A phenylalanine on a loop near the N-terminus was the landmark of this site, lying beside a helical patch of further aromatic and aliphatic side chains. The target was a pentapeptide repeat-containing protein from Gloeobacterales, possibly just one domain of it, and the binder was a nanobody.

Target sequence: MQQPLAFDVRAFAARFLAQPAPDRLRTLQQLGLSRYSLFLTQMALTPANIVVAARFLGNPDRVKFPDLRGVELAGLDLSGVNWIRGDLSSADLHHCKLIRADLLFVRFDRANLSGADLGGATLNETRWSGTLVDGCHFGTGHGLTAAQRYDLQARGGQFAKGDFANAQP

Starting nanobody: QVKLQESGGGLVQPGGSLRLSCASSVPLSNFNAFGWYRQAPGKQRELVAGILGKSFTLYADSVKGRFTISRDDAKNTVFLQMNSLTTEDTAVYYCNAYRKVRGKEQNYWGQGTQVTVSS

Predicted complex (target, then binder):
């Protein structure tokens, strides 16, 4: 049995993730993926991250919104990241800084955001089914519904005062 | 219809050099990536060198520093420069072109060209 006979973009993804950030940035620029450089240049070389990077490198002209399912980004400073309409389901984001990130329409289903900092992030239309948020700082929770704030706080999420004055448990 | 035709193989002494060419019947810009693979008798086909986009290259450890993949879009041709050849490089070399169209991966293969490294 001859395997693999077909081109495997994961080999390129592994090489990409083995490179220092400036080299990654040059590759992303050549492929038209510079808008995703903040996280693609910081991603560690892991089996999960190879799968994720391959989604971007394998069809760069067709990447519309980031597919980050299962990504491992724990502890990174990704403040200001634009993940609009991104899928972060099952992602490991514990202790990430996502300060002032644009997270409009992001799916965090089953993601680990424990200890993450989302202060000042835009959280409209986000999904949080099964998400771990113990110790996650939401700041004022801009864009979350009252029901979402209550639920996330019950799961150990932390909110700044002010927005809390009108909420009813 | 996409057609790929390899050329440039042959017999060479150890330490010698060869340049393989892979001519495409369509512009190279139709593809996301190209690769050179090789298959020695009784062995599995293995990736030797690849190029993603214009210049992001990948090499098998056994050829790193000795082989260089390149592309010339004006000639619709992908090249493999092979230097410091050894008998372990003896194989049939195949060109591959890769693209993804509406989520479907497409791979095109040439017929292969024989490289023989012998004293």
């Amino acid at each position: 049995m001859q395997q693999p006979l077909a081109f495997d973009v994961r080999a390129f993804a592994a090489r990409f993730l083995a490179q220092p950030a400036p080299d990654r940035l040059r590759t992303l620029q050549q492929l038209g993926l510079s808008r995703y450089s903040l996280f693609l240049t910081q991603m560690a070389l892991t089996p999960a991250n190879i799968v994720v990077a391959a989604r971007f490198l394998g069809n760069p002209d067709r990447v519309k919104f980031p597919d980050l399912r299962g990504v491992e980004l724990a502890g990174l400073d990704l403040s200001g990241v634009n993940w609009i309409r991104g899928d972060l389901s099952s992602a490991d984001l514990h202790h990430c800084k996502l300060i002032r990130a644009d997270l409009l329409f992001v799916r965090f289903d089953r993601a680990n955001l424990s200890g993450a900092d989302l202060g000042g992030a835009t959280l409209n239309e986000t999904r949080w089914s099964g998400t771990l948020v113990d110790g996650c700082h939401f700041g004022t929770g801009h864009g979350l519904t009252a029901a979402q704030r209550y639920d996330l706080q019950a799961r150990g999420g932390q909110f700044a005062k002010g927005d809390f004055a009108n909420a009813q448990p | 219809q996409v057609k790929l035709q390899e050329s440039g193989g042959g017999l060479v002494q150890p330490g010698g050099s060869l340049r393989l060419s892979c001519a495409s019947s369509v512009p190279l810009s139709n593809f996301n990536a190209f690769g050179w693979y090789r298959q020695a008798p009784g062995k599995q086909r293995e990736l030797v060198a690849g190029i993603l986009g214009k210049s992001f290259t990948l090499y098998a450890d056994s050829v790193k520093g000795r082989f260089t993949i390149s592309r010339d879009d004006a000639k619709n041709t992908v090249f493999l420069q092979m230097n410091s050849l050894t008998t372990e490089d003896t194989a049939v070399y195949y060109c591959n072109a890769y693209r993804k169209v509406r989520g479907k991966e497409q791979n095109y293969w040439g017929q292969g060209t024989q490289v023989t490294v012998s004293s």

All structures and binding effects here were computed, and none was measured. Numbering ran sequentially along each chain rather than by an antibody scheme. Each candidate was built on and compared with the template, the best design up to that point. Mutations always refer to the nanobody.

## Candidate 1

In N32->Q + L58->D, the CDR1 asparagine had grazed target G58, while the CDR2 leucine had packed against target A11, F12 and R15. The calculation strongly disfavored the pair and found no reliable binding mode. Aspartate might seem suited to R15, but the leucine had probably been covering nonpolar surface, where burying a charge is costly.

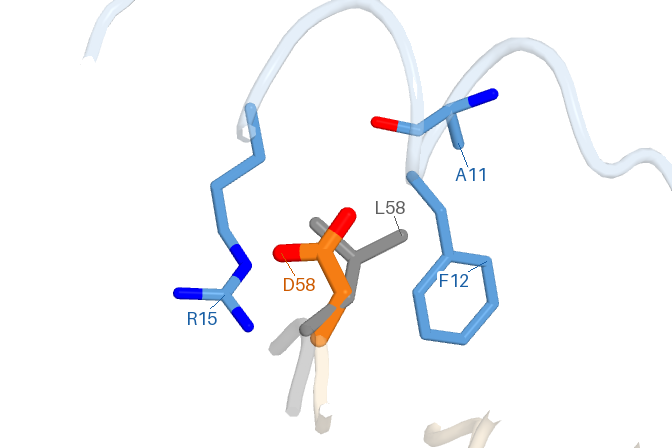
L58->D beside target A11, F12 and R15, with the old side chain gray, the new one orange and target residues blue. Throughout, dashed lines are the polar contacts of just the one model drawn; the text follows the consensus of the predictions, so the two can differ.

## Candidate 2

G50->L + L52->I changed CDR2 near target F12, which the glycine had brushed and the leucine had leaned on. This was expected to hurt badly, and the complex was left uncertain. A leucine may simply not have fitted in glycine's space.

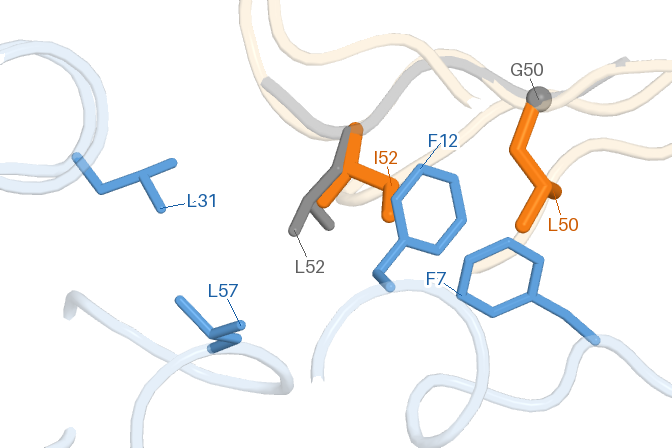
G50->L + L52->I, laid onto the template's pose, near target F7, F12, L31 and L57.

## Candidate 3

Before F56->Y + N107->S, the nanobody's F56 sat among target F12, R15, F16 and T27, and N107 in CDR3 touched target A6 and hydrogen-bonded to the F7 backbone. The candidate was heavily disfavored by the calculation, with no dependable pose. The hydroxyl could have crowded a greasy pocket, or serine could have fallen short of the backbone.

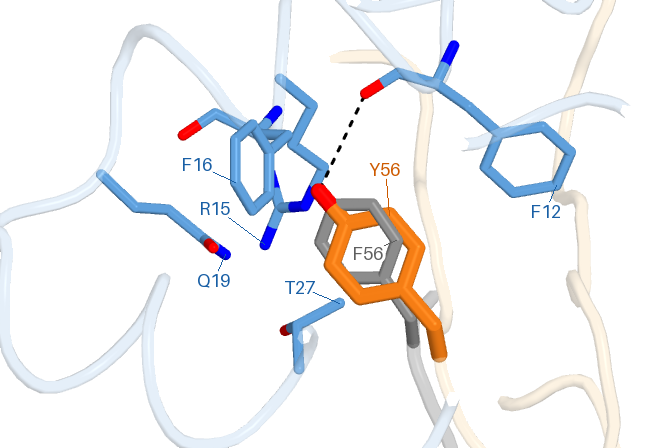
F56->Y among target F12, R15, F16 and T27.

## Candidate 4

F56->Y + N96->Y + Y98->M + N107->R altered those same positions plus N96, which had skimmed target F7, and Y98, which had packed on it. The set was expected to hurt severely. No convincing arrangement emerged, so the cause could not be located.

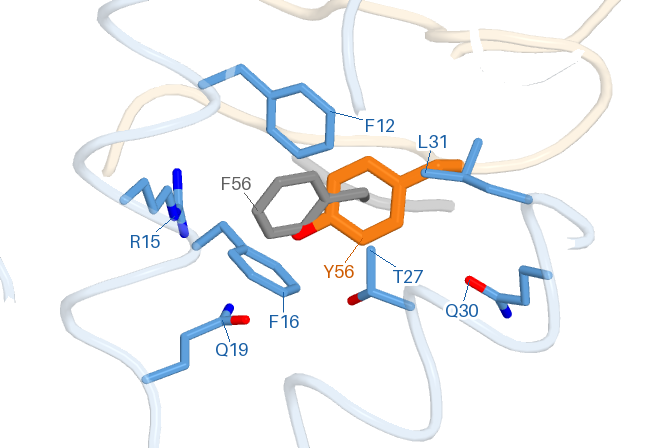
F56->Y with target F12, R15, F16, T27 and L31.

## Candidate 5

T57->A + Y98->M replaced a CDR2 threonine whose backbone hydrogen-bonded to target R15, along with the tyrosine on target F7. The calculation came out strongly against it. Yet the backbone bond survived, methionine still met F7, and nanobody K100 gained contact with target G58. The contacts did not explain the drop, though a flexible chain may have matched F7 less well than a ring.

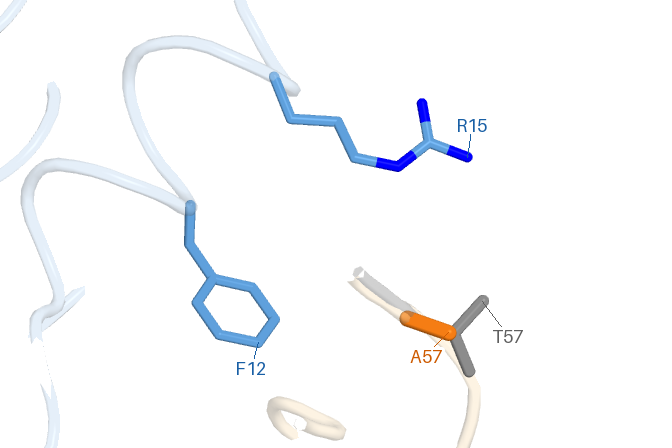
T57->A next to target F12 and R15.

## Candidate 6

F56->W + T57->D changed the ring nestled by target F12 and F16 and its neighbor bonded to R15. A large predicted loss followed, without a trustworthy pose. As with tyrosine, a bigger ring may have overfilled the pocket, although the new charge was another suspect.

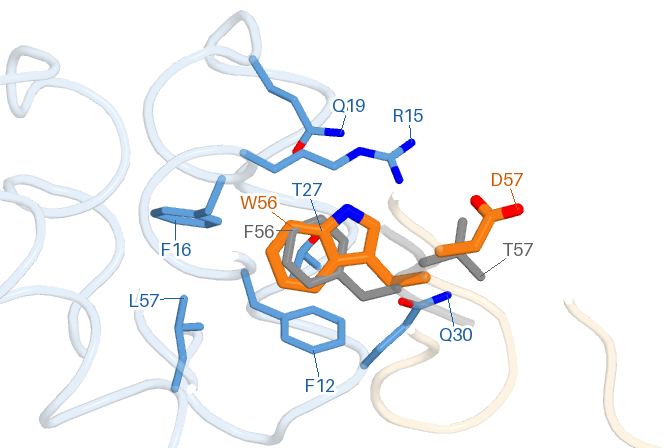
F56->W + T57->D facing target F12, R15, F16 and T27.

## Candidate 7

With L52->F + Y98->G, the outgoing side chains had rested on target F12 and F7, respectively. The calculation disfavored this by a wide margin and could not place the nanobody confidently. Glycine presumably uncovered F7, while phenylalanine may have been too bulky.

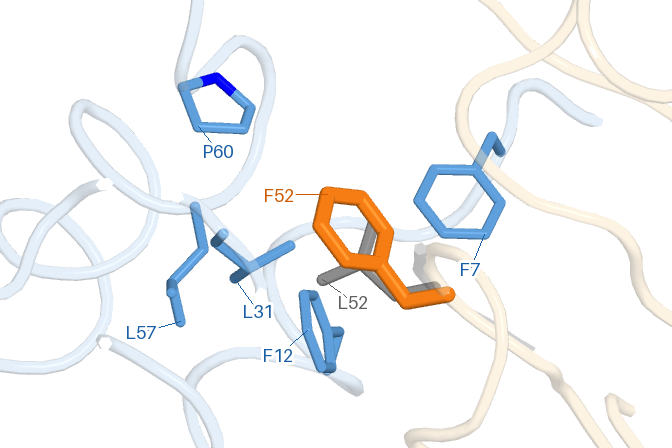
L52->F near target F7, F12, L31 and L57.

## Candidate 8

G53->A + Y98->N paired a CDR2 glycine at the fringe of target L31 with the tyrosine against target F7. It was expected to hurt. Alanine still only brushed L31 and asparagine still reached F7, but a small amide likely made a poorer partner for that ring.

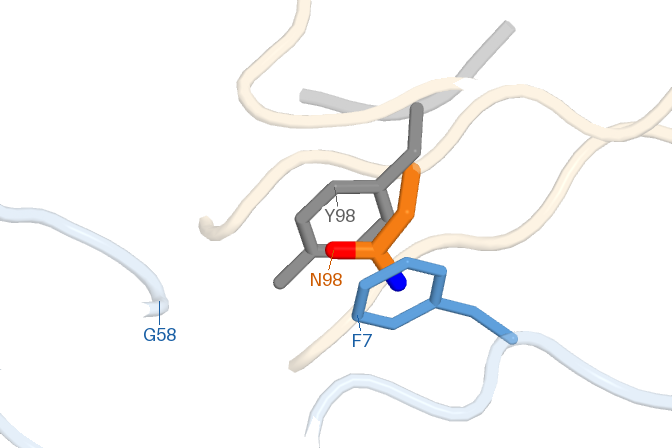
Y98->N beside target F7 and G58.

## Candidate 9

L52->F + T57->R exchanged the leucine on target F12 and the threonine bonded to target R15. The pair was sharply disfavored by the calculation, and its placement was unresolved. Crowding at 52 was again plausible, as was repulsion between the arginines.

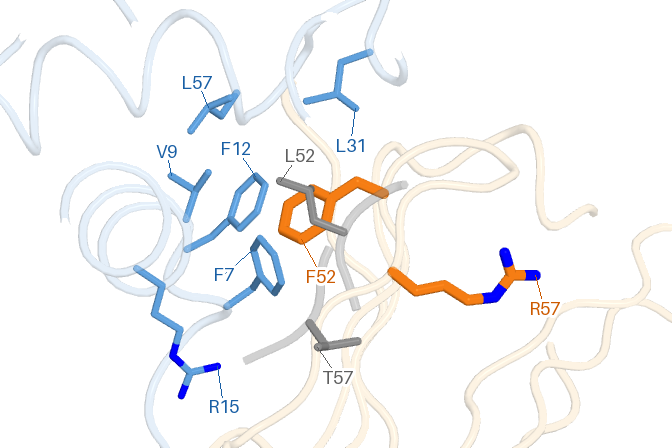
L52->F + T57->R around target F7, F12, R15 and L31.

## Candidate 10

In L58->N + Y98->F, the leucine had covered target A11, F12 and R15, and the tyrosine had contacted F7. The calculation disfavored the combination. Asparagine kept touching F12 and R15 and hydrogen-bonded to the A11 backbone, while phenylalanine reached target V9 as well as F7. These gains perhaps failed to repay the loss of leucine's hydrophobic surface, echoing the aspartate candidate.

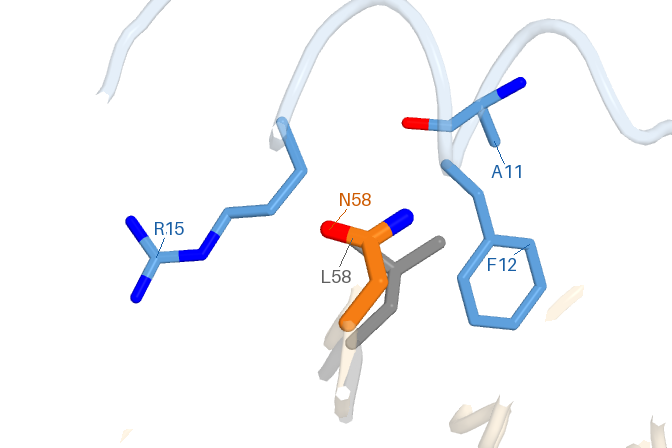
L58->N against target A11, F12 and R15.

## Candidate 11

N32->R + K100->V replaced the asparagine that grazed target G58 and a CDR3 lysine lying against target N59. The calculation favored it, and it became the template. Arginine packed on target L31 and hydrogen-bonded to the backbone of the target's F56 and L57. Valine kept the N59 contact, and nanobody Y98 picked up target V9. Arginine's reach probably let it satisfy carbonyls near a helix end, though valine's share was not separable.

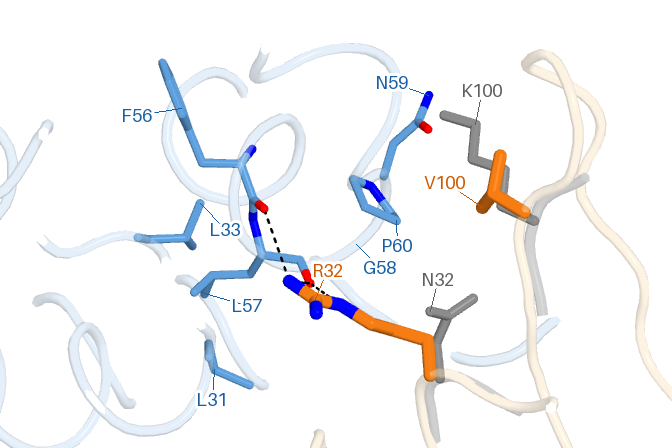
N32->R + K100->V by the target's L31, F56, L57 and N59.

## Candidate 12

A33->P + N107->D changed a CDR1 alanine on target F7 and the asparagine that touched A6 and bonded to the F7 backbone. This was expected to hurt substantially. Proline contacted F7 and F12, but aspartate barely reached target L5 and A6. Nanobody R32 traded its backbone bonds for a salt bridge to target D61. The lost hydrogen bonds likely mattered more, and aspartate lacked asparagine's donor group.

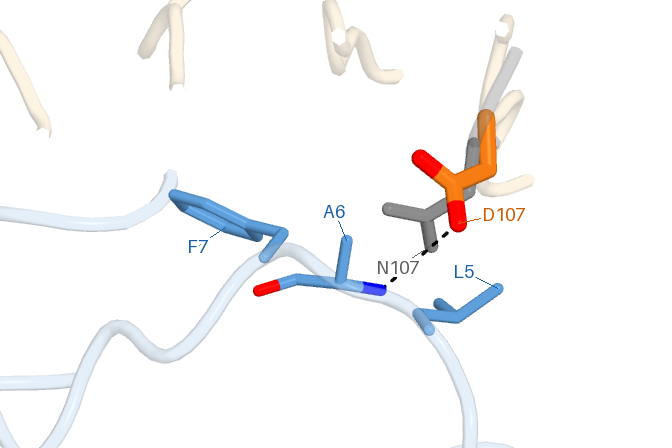
N107->D alongside target L5, A6 and F7.

## Candidate 13

L52->G + V100->R substituted the leucine now touching target F12 and L57 and the valine on target N59. The calculation strongly disfavored it, offering no credible pose. Removing the leucine probably left a cavity in the hydrophobic center.

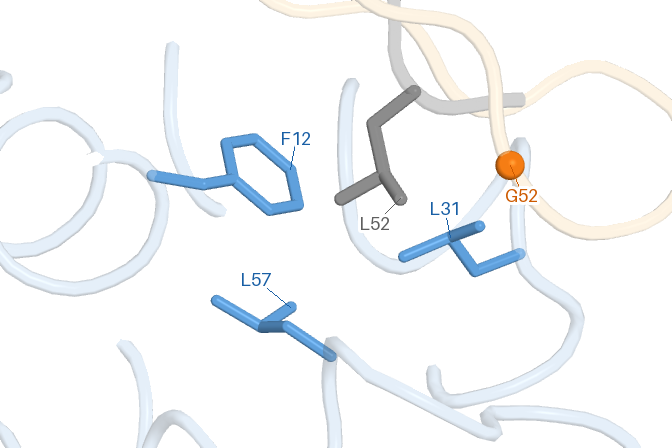
L52->G near target F12, L31 and L57.

## Candidate 14

L52->I + N96->L revisited the leucine on target F12 and L57 and the asparagine skimming F7. The pair was expected to help and was carried forward. Isoleucine contacted target F7, F12 and L31, L96 packed on F7, and nanobody Y98 added target G58. Better hydrophobic enclosure of F7 was the likely reason. Isoleucine's acceptance here also pointed to G50->L as candidate 2's problem, although the template had since changed.

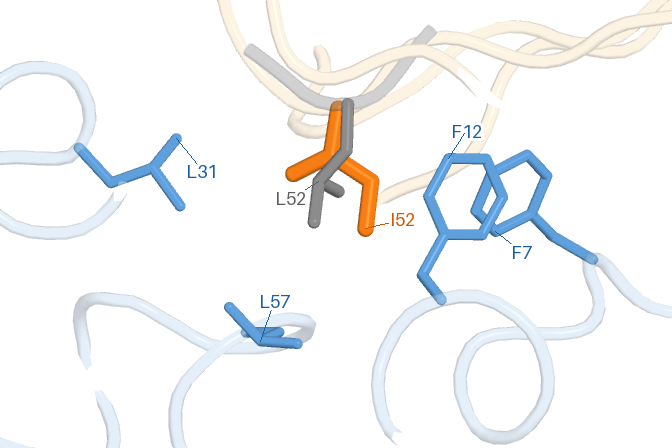
L52->I among target F7, F12, L31 and L57.

## Candidate 15

Before I51->T + Y98->R, the CDR2 isoleucine lay at the edge of target F7 and F12, and the tyrosine spanned F7, V9 and G58. The result was heavily disfavored by the calculation, with the binding mode in doubt. Both mutations added polarity near the aromatic patch, which may have weakened its packing.

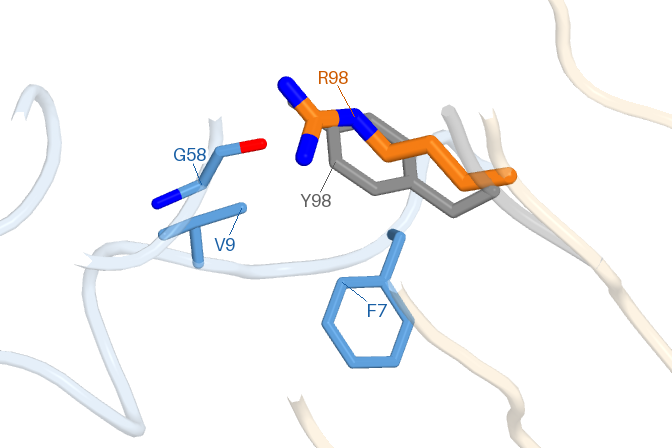
Y98->R, laid onto the template's pose, beside target F7, V9 and G58.

## Candidate 16

A33->G + I52->L + K54->E + L58->I involved the alanine on target F7, the isoleucine on F7, F12 and L31, a lysine without a steady partner, and the leucine on A11, F12 and R15. The calculation favored the set, making it the template.

Positions 52 and 58 kept their partners, G33 only grazed F7, and E54 made no lasting contact. New hydrogen bonds joined nanobody Y37 to the target D8 backbone, Y98 to the target G58 backbone, and the G103 backbone to target N59, while T57 lost its bond to R15. The nanobody may have settled slightly differently, but no single mutation could be credited.

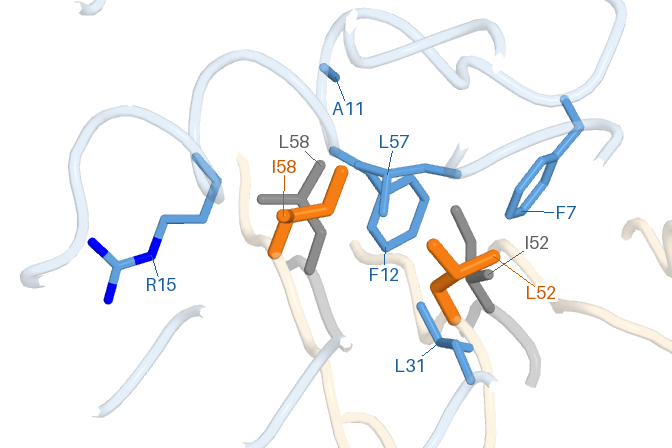
I52->L + L58->I with target F7, A11, F12, R15 and L31.

## What the predictions favored

Candidate 16 was the best overall, with a confidently modelled interface and far better predicted binding than the start. It carried N32->R + A33->G + K54->E + L58->I + N96->L + K100->V, with position 52 back to leucine.

Final nanobody: QVKLQESGGGLVQPGGSLRLSCASSVPLSNFRGFGWYRQAPGKQRELVAGILGESFTIYADSVKGRFTISRDDAKNTVFLQMNSLTTEDTAVYYCLAYRVVRGKEQNYWGQGTQVTVSS

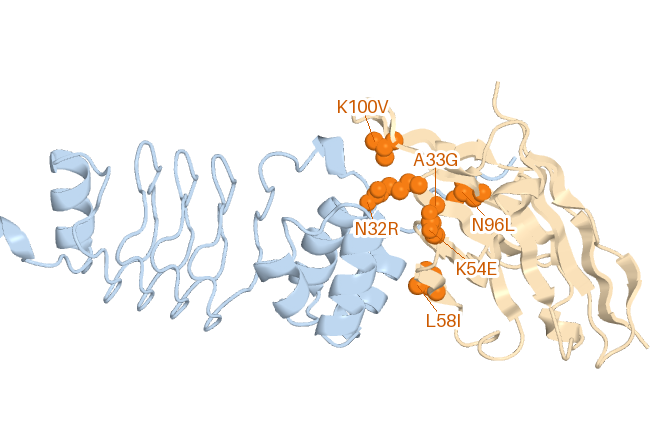
The final complex, with the target pale blue, the nanobody pale orange and side chains differing from the start as orange spheres.

The predictions favored a closely fitted hydrophobic center. Target F7 was enclosed by nanobody L52, L96 and Y98, while the helical patch around F12 and R15 took phenylalanine at 56 and leucine or isoleucine at 52 and 58.

Around that center, they favored hydrogen bonds to the target's backbone, from R32 to L57, Y98 to G58, N107 to F7, and framework Y37 and W109 to the N-terminal loop. Nanobody V100, G103 and E105 engaged target N59, with Q39 and S55 bonding to target Q2 and Q30.

The changes to avoid appeared to be extra bulk at 50, 52 or 56, glycine at 52, polar side chains at 58, and replacing Y98 or N107. Since mutations always came in groups, each of those preferences remained an inference.